Designing a minibinder for ribosome hibernation promoting factor

The target is ribosome hibernation promoting factor from Thermodesulfobacteriota, or possibly one domain of it: MQISVTFRNISSSESIKNYAEKKIKRLERFLKTNNLEANLVVAVEKFRHISELSLWVDGEKLYGKEEAEDIYAAIDTVVDKIERQISKLKDKRARKIAESGSSLGEESEEIAPKIINTDRFHPKPMDVEEALNQLQLSNEDILVFLNTETNAVCVLHKMKDGNYELIEASV

The starting binder has 67 residues: GPETDAERKARLREKIASLTKIKDLLYGYALEYDEDDPEDANMRRQAKQLGRLYARMIRKKKIELAQ

In silico complex, binder last:
Amino acid sequence: MQISVTFRNISSSESIKNYAEKKIKRLERFLKTNNLEANLVVAVEKFRHISELSLWVDGEKLYGKEEAEDIYAAIDTVVDKIERQISKLKDKRARKIAESGSSLGEESEEIAPKIINTDRFHPKPMDVEEALNQLQLSNEDILVFLNTETNAVCVLHKMKDGNYELIEASV
Amino acid sequence: GPETDAERKARLREKIASLTKIKDLLYGYALEYDEDDPEDANMRRQAKQLGRLYARMIRKKKIELAQ
Repeated sequence: MQISVTFRNISSSESIKNYAEKKIKRLERFLKTNNLEANLVVAVEKFRHISELSLWVDGEKLYGKEEAEDIYAAIDTVVDKIERQISKLKDKRARKIAESGSSLGEESEEIAPKIINTDRFHPKPMDVEEALNQLQLSNEDILVFLNTETNAVCVLHKMKDGNYELIEASV
Repeated sequence: GPETDAERKARLREKIASLTKIKDLLYGYALEYDEDDPEDANMRRQAKQLGRLYARMIRKKKIELAQ
């Protein structure tokens, strides 16, 4: 699938581009055609983050536009909207084929074997005391870790005043 | 001495940059969790929950910067 990402009224961001490309590419798993093209436009209007996704599937256009308080959330929402439209497209095509009475080639679902990637960038498991020690010994001021005592993702941040801020997700 | 307007704006811009770095890291981690693994779904949810929290903190600082 060819994916283009356009930034309008905001500076380009490799983090946002990479996130969007990977999220959009996952839509391929619901489609069995190689004739796919996607165009995402991301924009900011004051504090409204807007995403517009166009996806061409064998020449048929699927389109979504969503906004959120953050660009990552806007991308997630628009991709979910397109995914729902893919479902409807599949239902429409199935009805059309049944009405024509033509014999169908079976849609092949390729179940790719799950590859366990040992290089995945996951938050390292540790307790808060270990996280504090690691951050104190490092040249970094931010550590994202998995708290083994709560099973929660945490951010530990060394502030300029010498204090530390810990923010923990709800489990 | 009291903080000048230029010093205040510089401090706010630096804080916004720091918060943005954390937000980007959290969404990066969320992307690495497998959508089809139920155990990963909870970790993905948590990373995105924190990402949204940092997005709100950034918005607050941007409002202060505009003042």

The site spans a helical region of the target, where Y19 and Y72 lie near the basic K22, K23, R26 and R29, and a hydrophobic strand surface that includes I142, V144, V153 and V155. The binder meets it with two helices and their connecting loop. All structures here are computed, so read every effect on binding as a prediction. Each round changes the best binder so far, called the parent.

In round 1, the K21M+Y33H variant is predicted to be a much weaker binder than the parent. Binder K21, in helix 1, pairs with target E140 and lies against I142, while Y33 in the binder's loop rests on target H122. Methionine cannot form that salt bridge, and histidine offers a smaller ring. The variant has no reliable pose, and either change could be responsible.

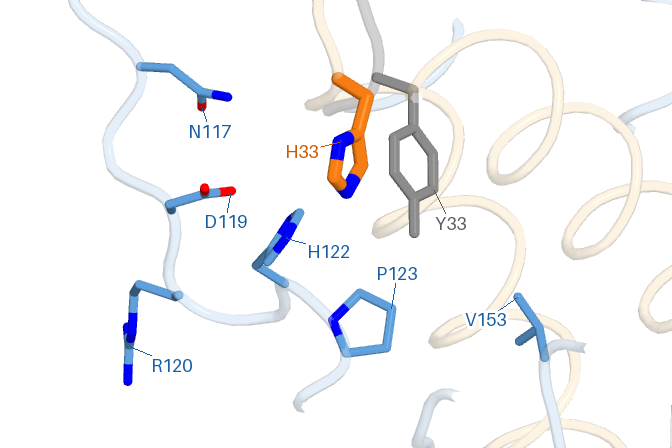
Y33H near target R120, H122 and P123, with the old side chain gray, the new one orange and target residues blue. The close-ups each come from a single predicted structure, whose polar contacts are dashed; the text follows the consensus of the predictions, so the two can differ.

In round 2, owing to E32D+Y33A+Q46A+R56P, the modelled complex weakens. D32 keeps the salt bridge to target K22, but A33 gives up target H122. In helix 2, A46 loses the hydrogen bond to the target's V153 backbone and the packing against V153 and A169. Position 56 had little contact to lose, though proline may distort the helix. The pose shifts.

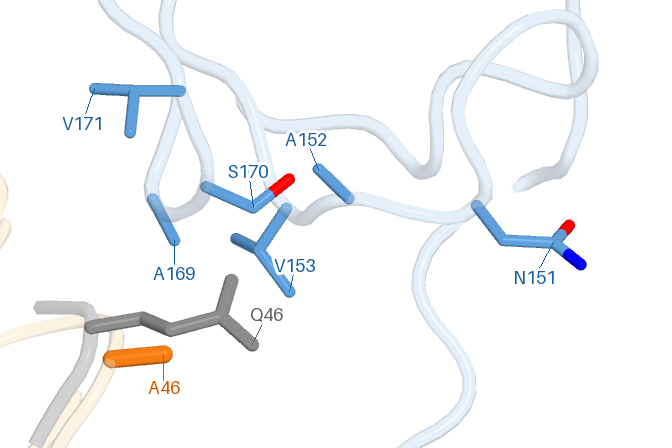
Q46A beside target V153 and A169.

In round 3, K21W+D24L yields a binder expected to grip the target far less firmly than the parent, and no dependable pose emerges. Tryptophan puts bulk where lysine paired with target E140. Leucine cannot make the hydrogen bond from binder D24 to target Y72. Both replacements of K21 have now fared badly, although neither was tested alone.

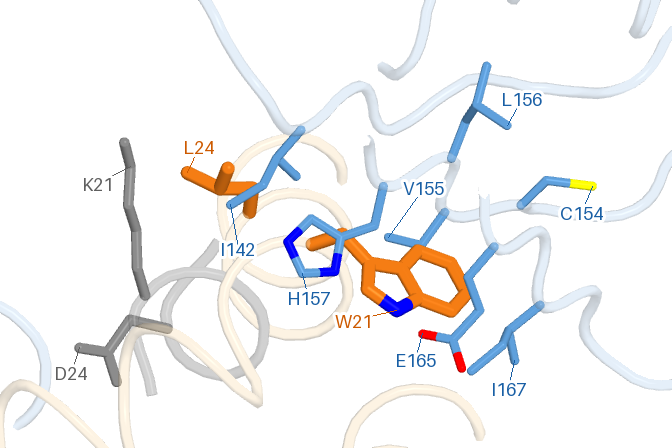
K21W+D24L laid onto the parent's pose, with target I142, V155 and H157.

In round 4, the Y29Q+L31Q variant is computed to bind much more weakly than the parent. In helix 1, Y29 lies against target F121, H122, P123 and V144, whereas Q29 only grazes D141 and I142. Q31 stays on target Y19 and K22 and hydrogen-bonds to the Y19 backbone, but loses the K23 and R26 contacts. The pose shifts, and binder K21 and I22 leave target I142. Glutamine probably replaces these nonpolar surfaces poorly.

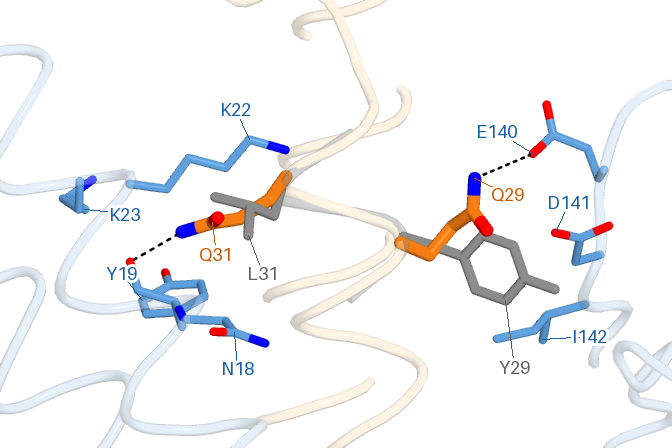
Y29Q+L31Q with target Y19, K22, D141 and I142, the old binder laid onto the new pose.

In round 5, E14D+K23M strengthens the predicted complex, and the variant becomes the parent. Both changes are in helix 1. D14 keeps the salt bridge to target K160. M23 gives up a salt bridge to target D70 but stays against Y72, and binder Y27 gains packing and a hydrogen bond with D70. An uncharged chain may suit the Y72 ring better, though the two effects are not separated.

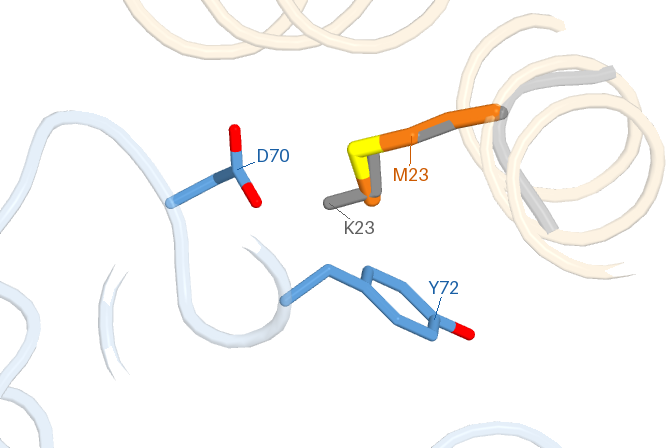
K23M beside target D70 and Y72.

In round 6, K62L gives a binder predicted to hold the target about as firmly as the parent, which is kept. Both side chains touch target F47 from late in helix 2. Lysine's hydrocarbon stem presumably serves as well as leucine.

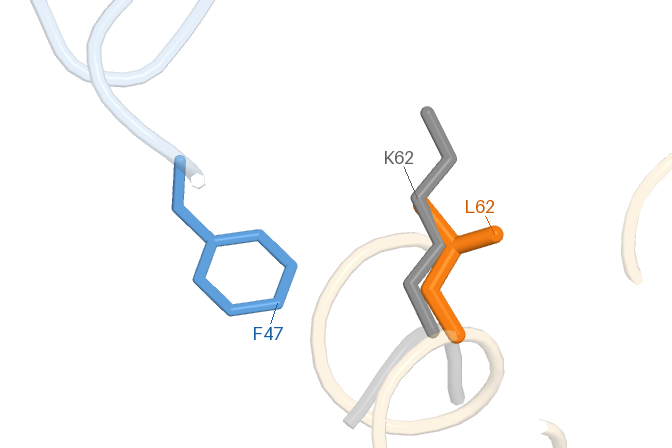
K62L beside target F47.

In round 7, the L50K variant is a weaker binder than the parent by prediction. L50, in helix 2, nestles against target V153 and A169. Lysine instead pairs with target E140 in a different pose. This lone change suggests that a charge is unwelcome on the nonpolar patch, even when it finds a partner elsewhere.

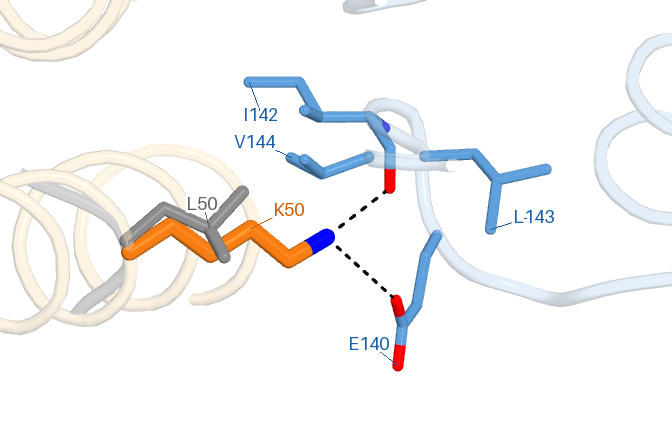
L50K with target E140, I142 and V144, the old binder laid onto the new pose.

In round 8, with I22V+D36N+R52L+M57S, the computed complex weakens. The shorter V22 keeps target I142 and V155 but no longer reaches H157. N36 loses the loop's salt bridge to target R29, and S57 loses helix 2 contact with target I167. L52 settles against target E69, apparently too little to compensate.

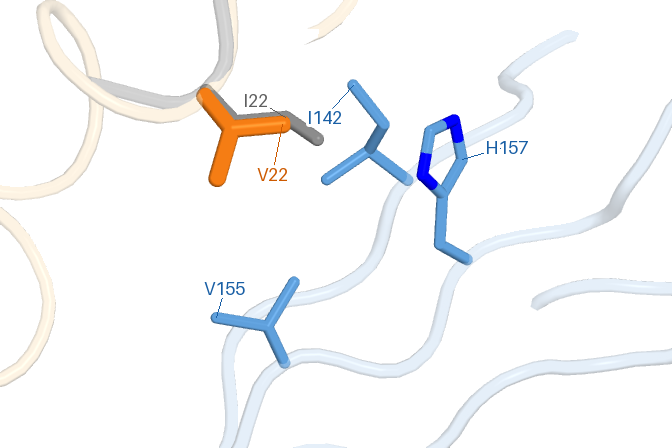
I22V among target I142, V155 and H157.

In round 9, S18T+E32Q+D40E+M43L yields a binder expected to grip more firmly than the parent, which it replaces. The extra methyl of T18, in helix 1, brings closer packing against target H157. Q32 remains in light contact around target K22 and H122. In helix 2, E40 keeps the salt bridge to target R120, while L43 only brushes L146. These modest differences do not identify the source of the gain.

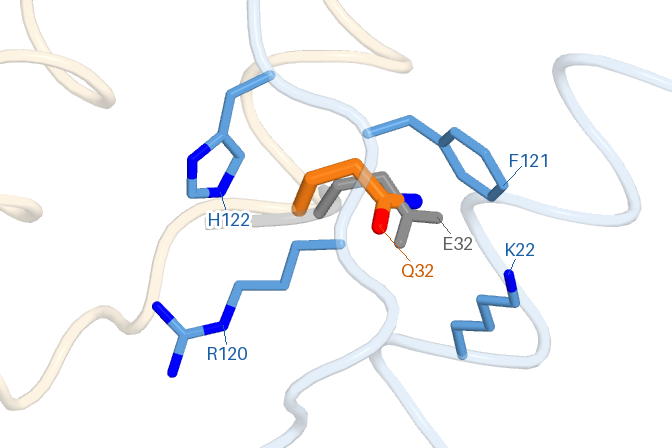
E32Q near target K22, R120, F121 and H122.

In round 10, the L26K+Y29N+D34A+D37M variant is predicted to bind far more weakly than the parent, with no trustworthy pose. Binder loop residues D34 and D37 had little or no target contact. The likelier causes are in helix 1, where lysine replaces the leucine on target V144 and V155, and asparagine removes the Y29 ring.

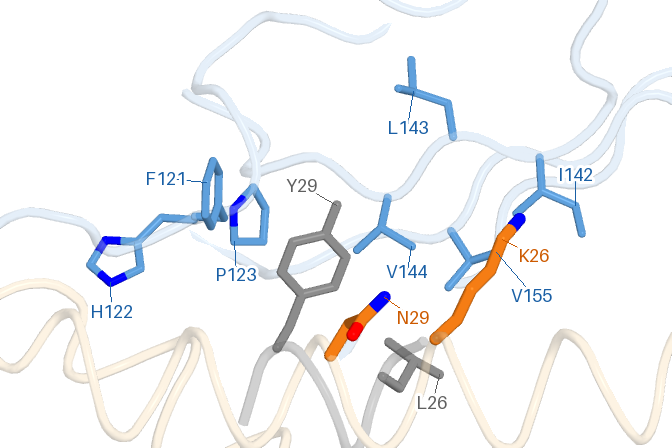
L26K+Y29N laid onto the parent's pose, with target F121, P123, V144 and V155.

In round 11, under D14E+Q32E, the modelled complex holds about as before, and the parent stays. Either acid at 14 pairs with target K160. E32 gains a salt bridge to target K22 and contacts with F121 and H122, without overall benefit. Unless these two reversions cancel, the earlier gains probably came from their companion changes.

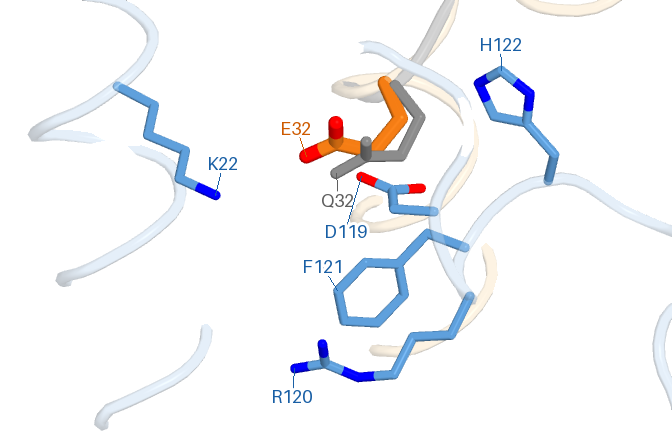
Q32E near target K22, F121 and H122.

In round 12, R44I produces a binder computed to grip more firmly than the parent, and it is carried forward. R44, in helix 2, sits near the like-charged target K23. Isoleucine makes no lasting target contact, so relief of repulsion is the likely benefit. Elsewhere, binder K21 gains a salt bridge to target D141 and L25 meets I142, while T18 leaves H157 and Y27 leaves D70.

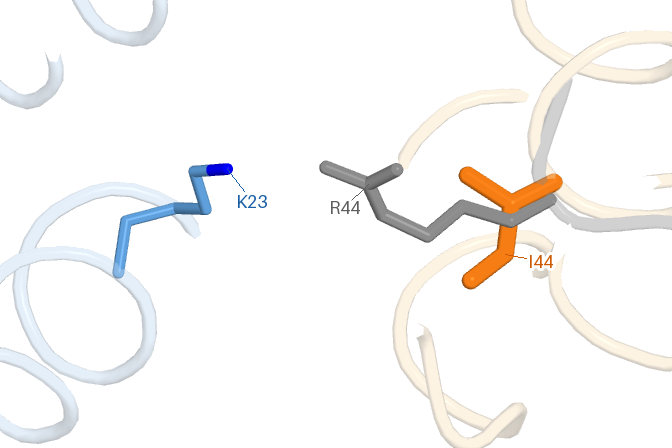
R44I near target K23.

In round 13, the E35G variant is expected to be a weaker binder than the parent. E35, in the binder's loop, forms salt bridges with target R26 and R29. Glycine loses them, and neighboring D36 also lets go of R29. Lost charge pairing, perhaps with a looser loop, plausibly explains the decline.

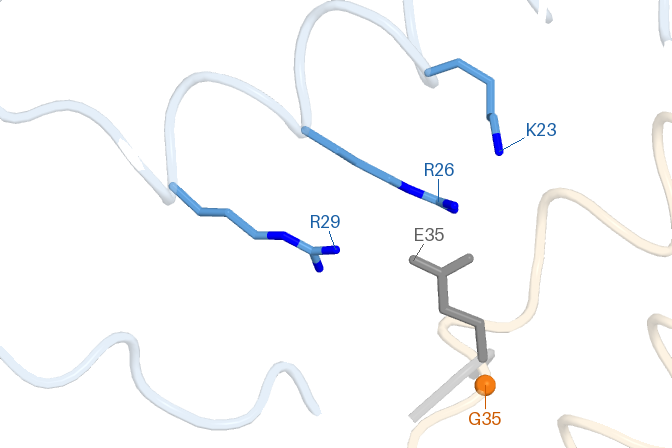
E35G near target R26 and R29.

In round 14, owing to D14E+Q32E+E40D+L43M, the predicted complex weakens. E14 still pairs with target K160, and E32 moves from target P123 to H122. D40 trades a hydrogen bond with target H122 for a salt bridge to R120, and M43 touches target V153 as well as L146. The contacts offer no clear explanation. Since D14E+Q32E was neutral on an earlier parent, positions 40 and 43 are the likelier causes.

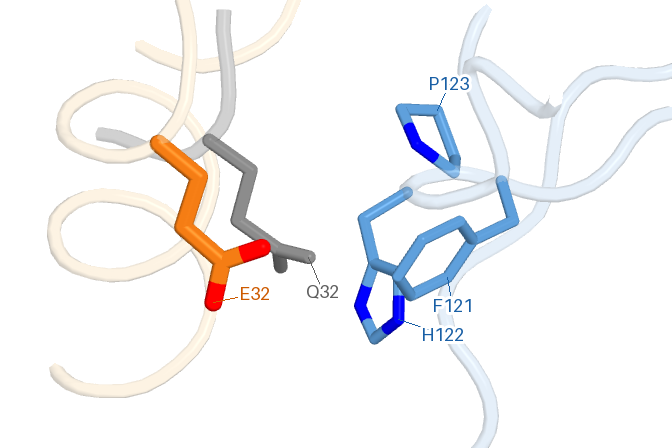
Q32E beside target F121, H122 and P123.

In round 15, L25V+Y54Q+R59E+K62T yields a binder modelled to grip less firmly than the parent. V25 still touches target I142, and E59 and T62 both touch target F47. Q54, in helix 2, loses the tyrosine's packing on target V155, and binder K21 loses its bridge to target E140. Thinner coverage of the strands may matter, but no change is isolated.

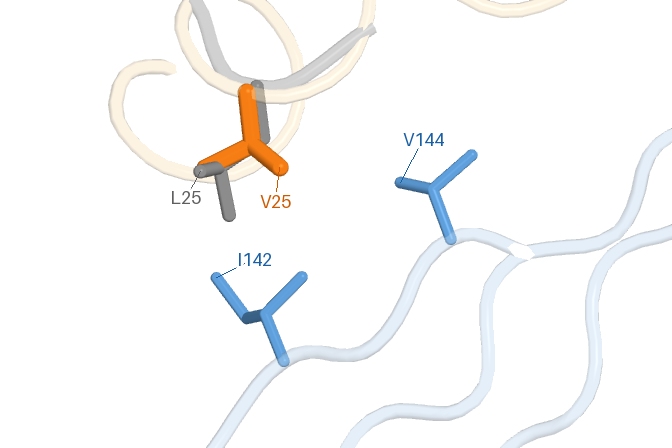
L25V beside target I142 and V144.

In round 16, the L25I+Y27L+L43A+K62S variant is predicted to be a much weaker binder than the parent. The pose shifts. L27 leaves target Y19 and Y72 for E37 and W56, and I25 moves from target I142 to F121 and V144. A43 loses target L146, and S62 drifts from target F47. Losing the Y27 ring may unseat helix 1, though the other changes could contribute.

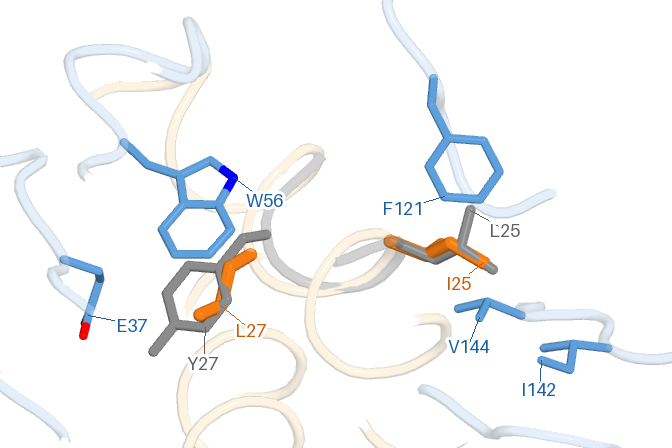
L25I+Y27L with target E37, W56, F121 and V144, the old binder laid onto the new pose.

The best design overall comes from round 12 and carries E14D+S18T+K23M+E32Q+D40E+M43L+R44I. It has a confidently modelled interface and is predicted to bind far better than the start: GPETDAERKARLRDKIATLTKIMDLLYGYALQYDEDDPEEANLIRQAKQLGRLYARMIRKKKIELAQ

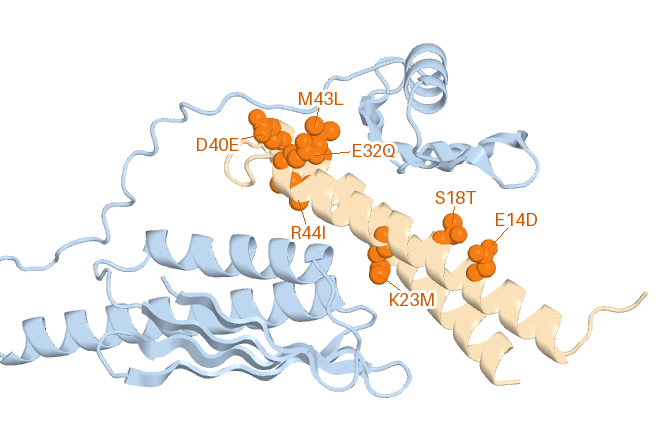
The final complex, with the target pale blue, the binder pale orange and side chains that differ from the start as orange spheres.

The predictions favor nonpolar coverage of the target's strands: binder I22 and L26 on I142, V144 and V155, L50 on V153 and A169, and Y54 on V155. They also favor keeping binder Y27 against target Y19 and Y72, Y29 against P123 and V144, and L31 against Y19 and K22, with methionine at 23 beside Y72. Apart from L50, this evidence comes from grouped changes.

Around that core, the models favor acids at binder 35 and 36 facing target R26 and R29, and lysine at 21 facing E140 and D141. Binder D24 and Q46 supply hydrogen bonds to target Y72 and the V153 backbone, and E40 with L43 appears preferable to the original pair. Position 62 accepts lysine or leucine, and 14 seems to accept either acid. The things to avoid are a positive charge at binder 44 near target K23, charges on the hydrophobic strand surface, and smaller or polar replacements for the interface tyrosines.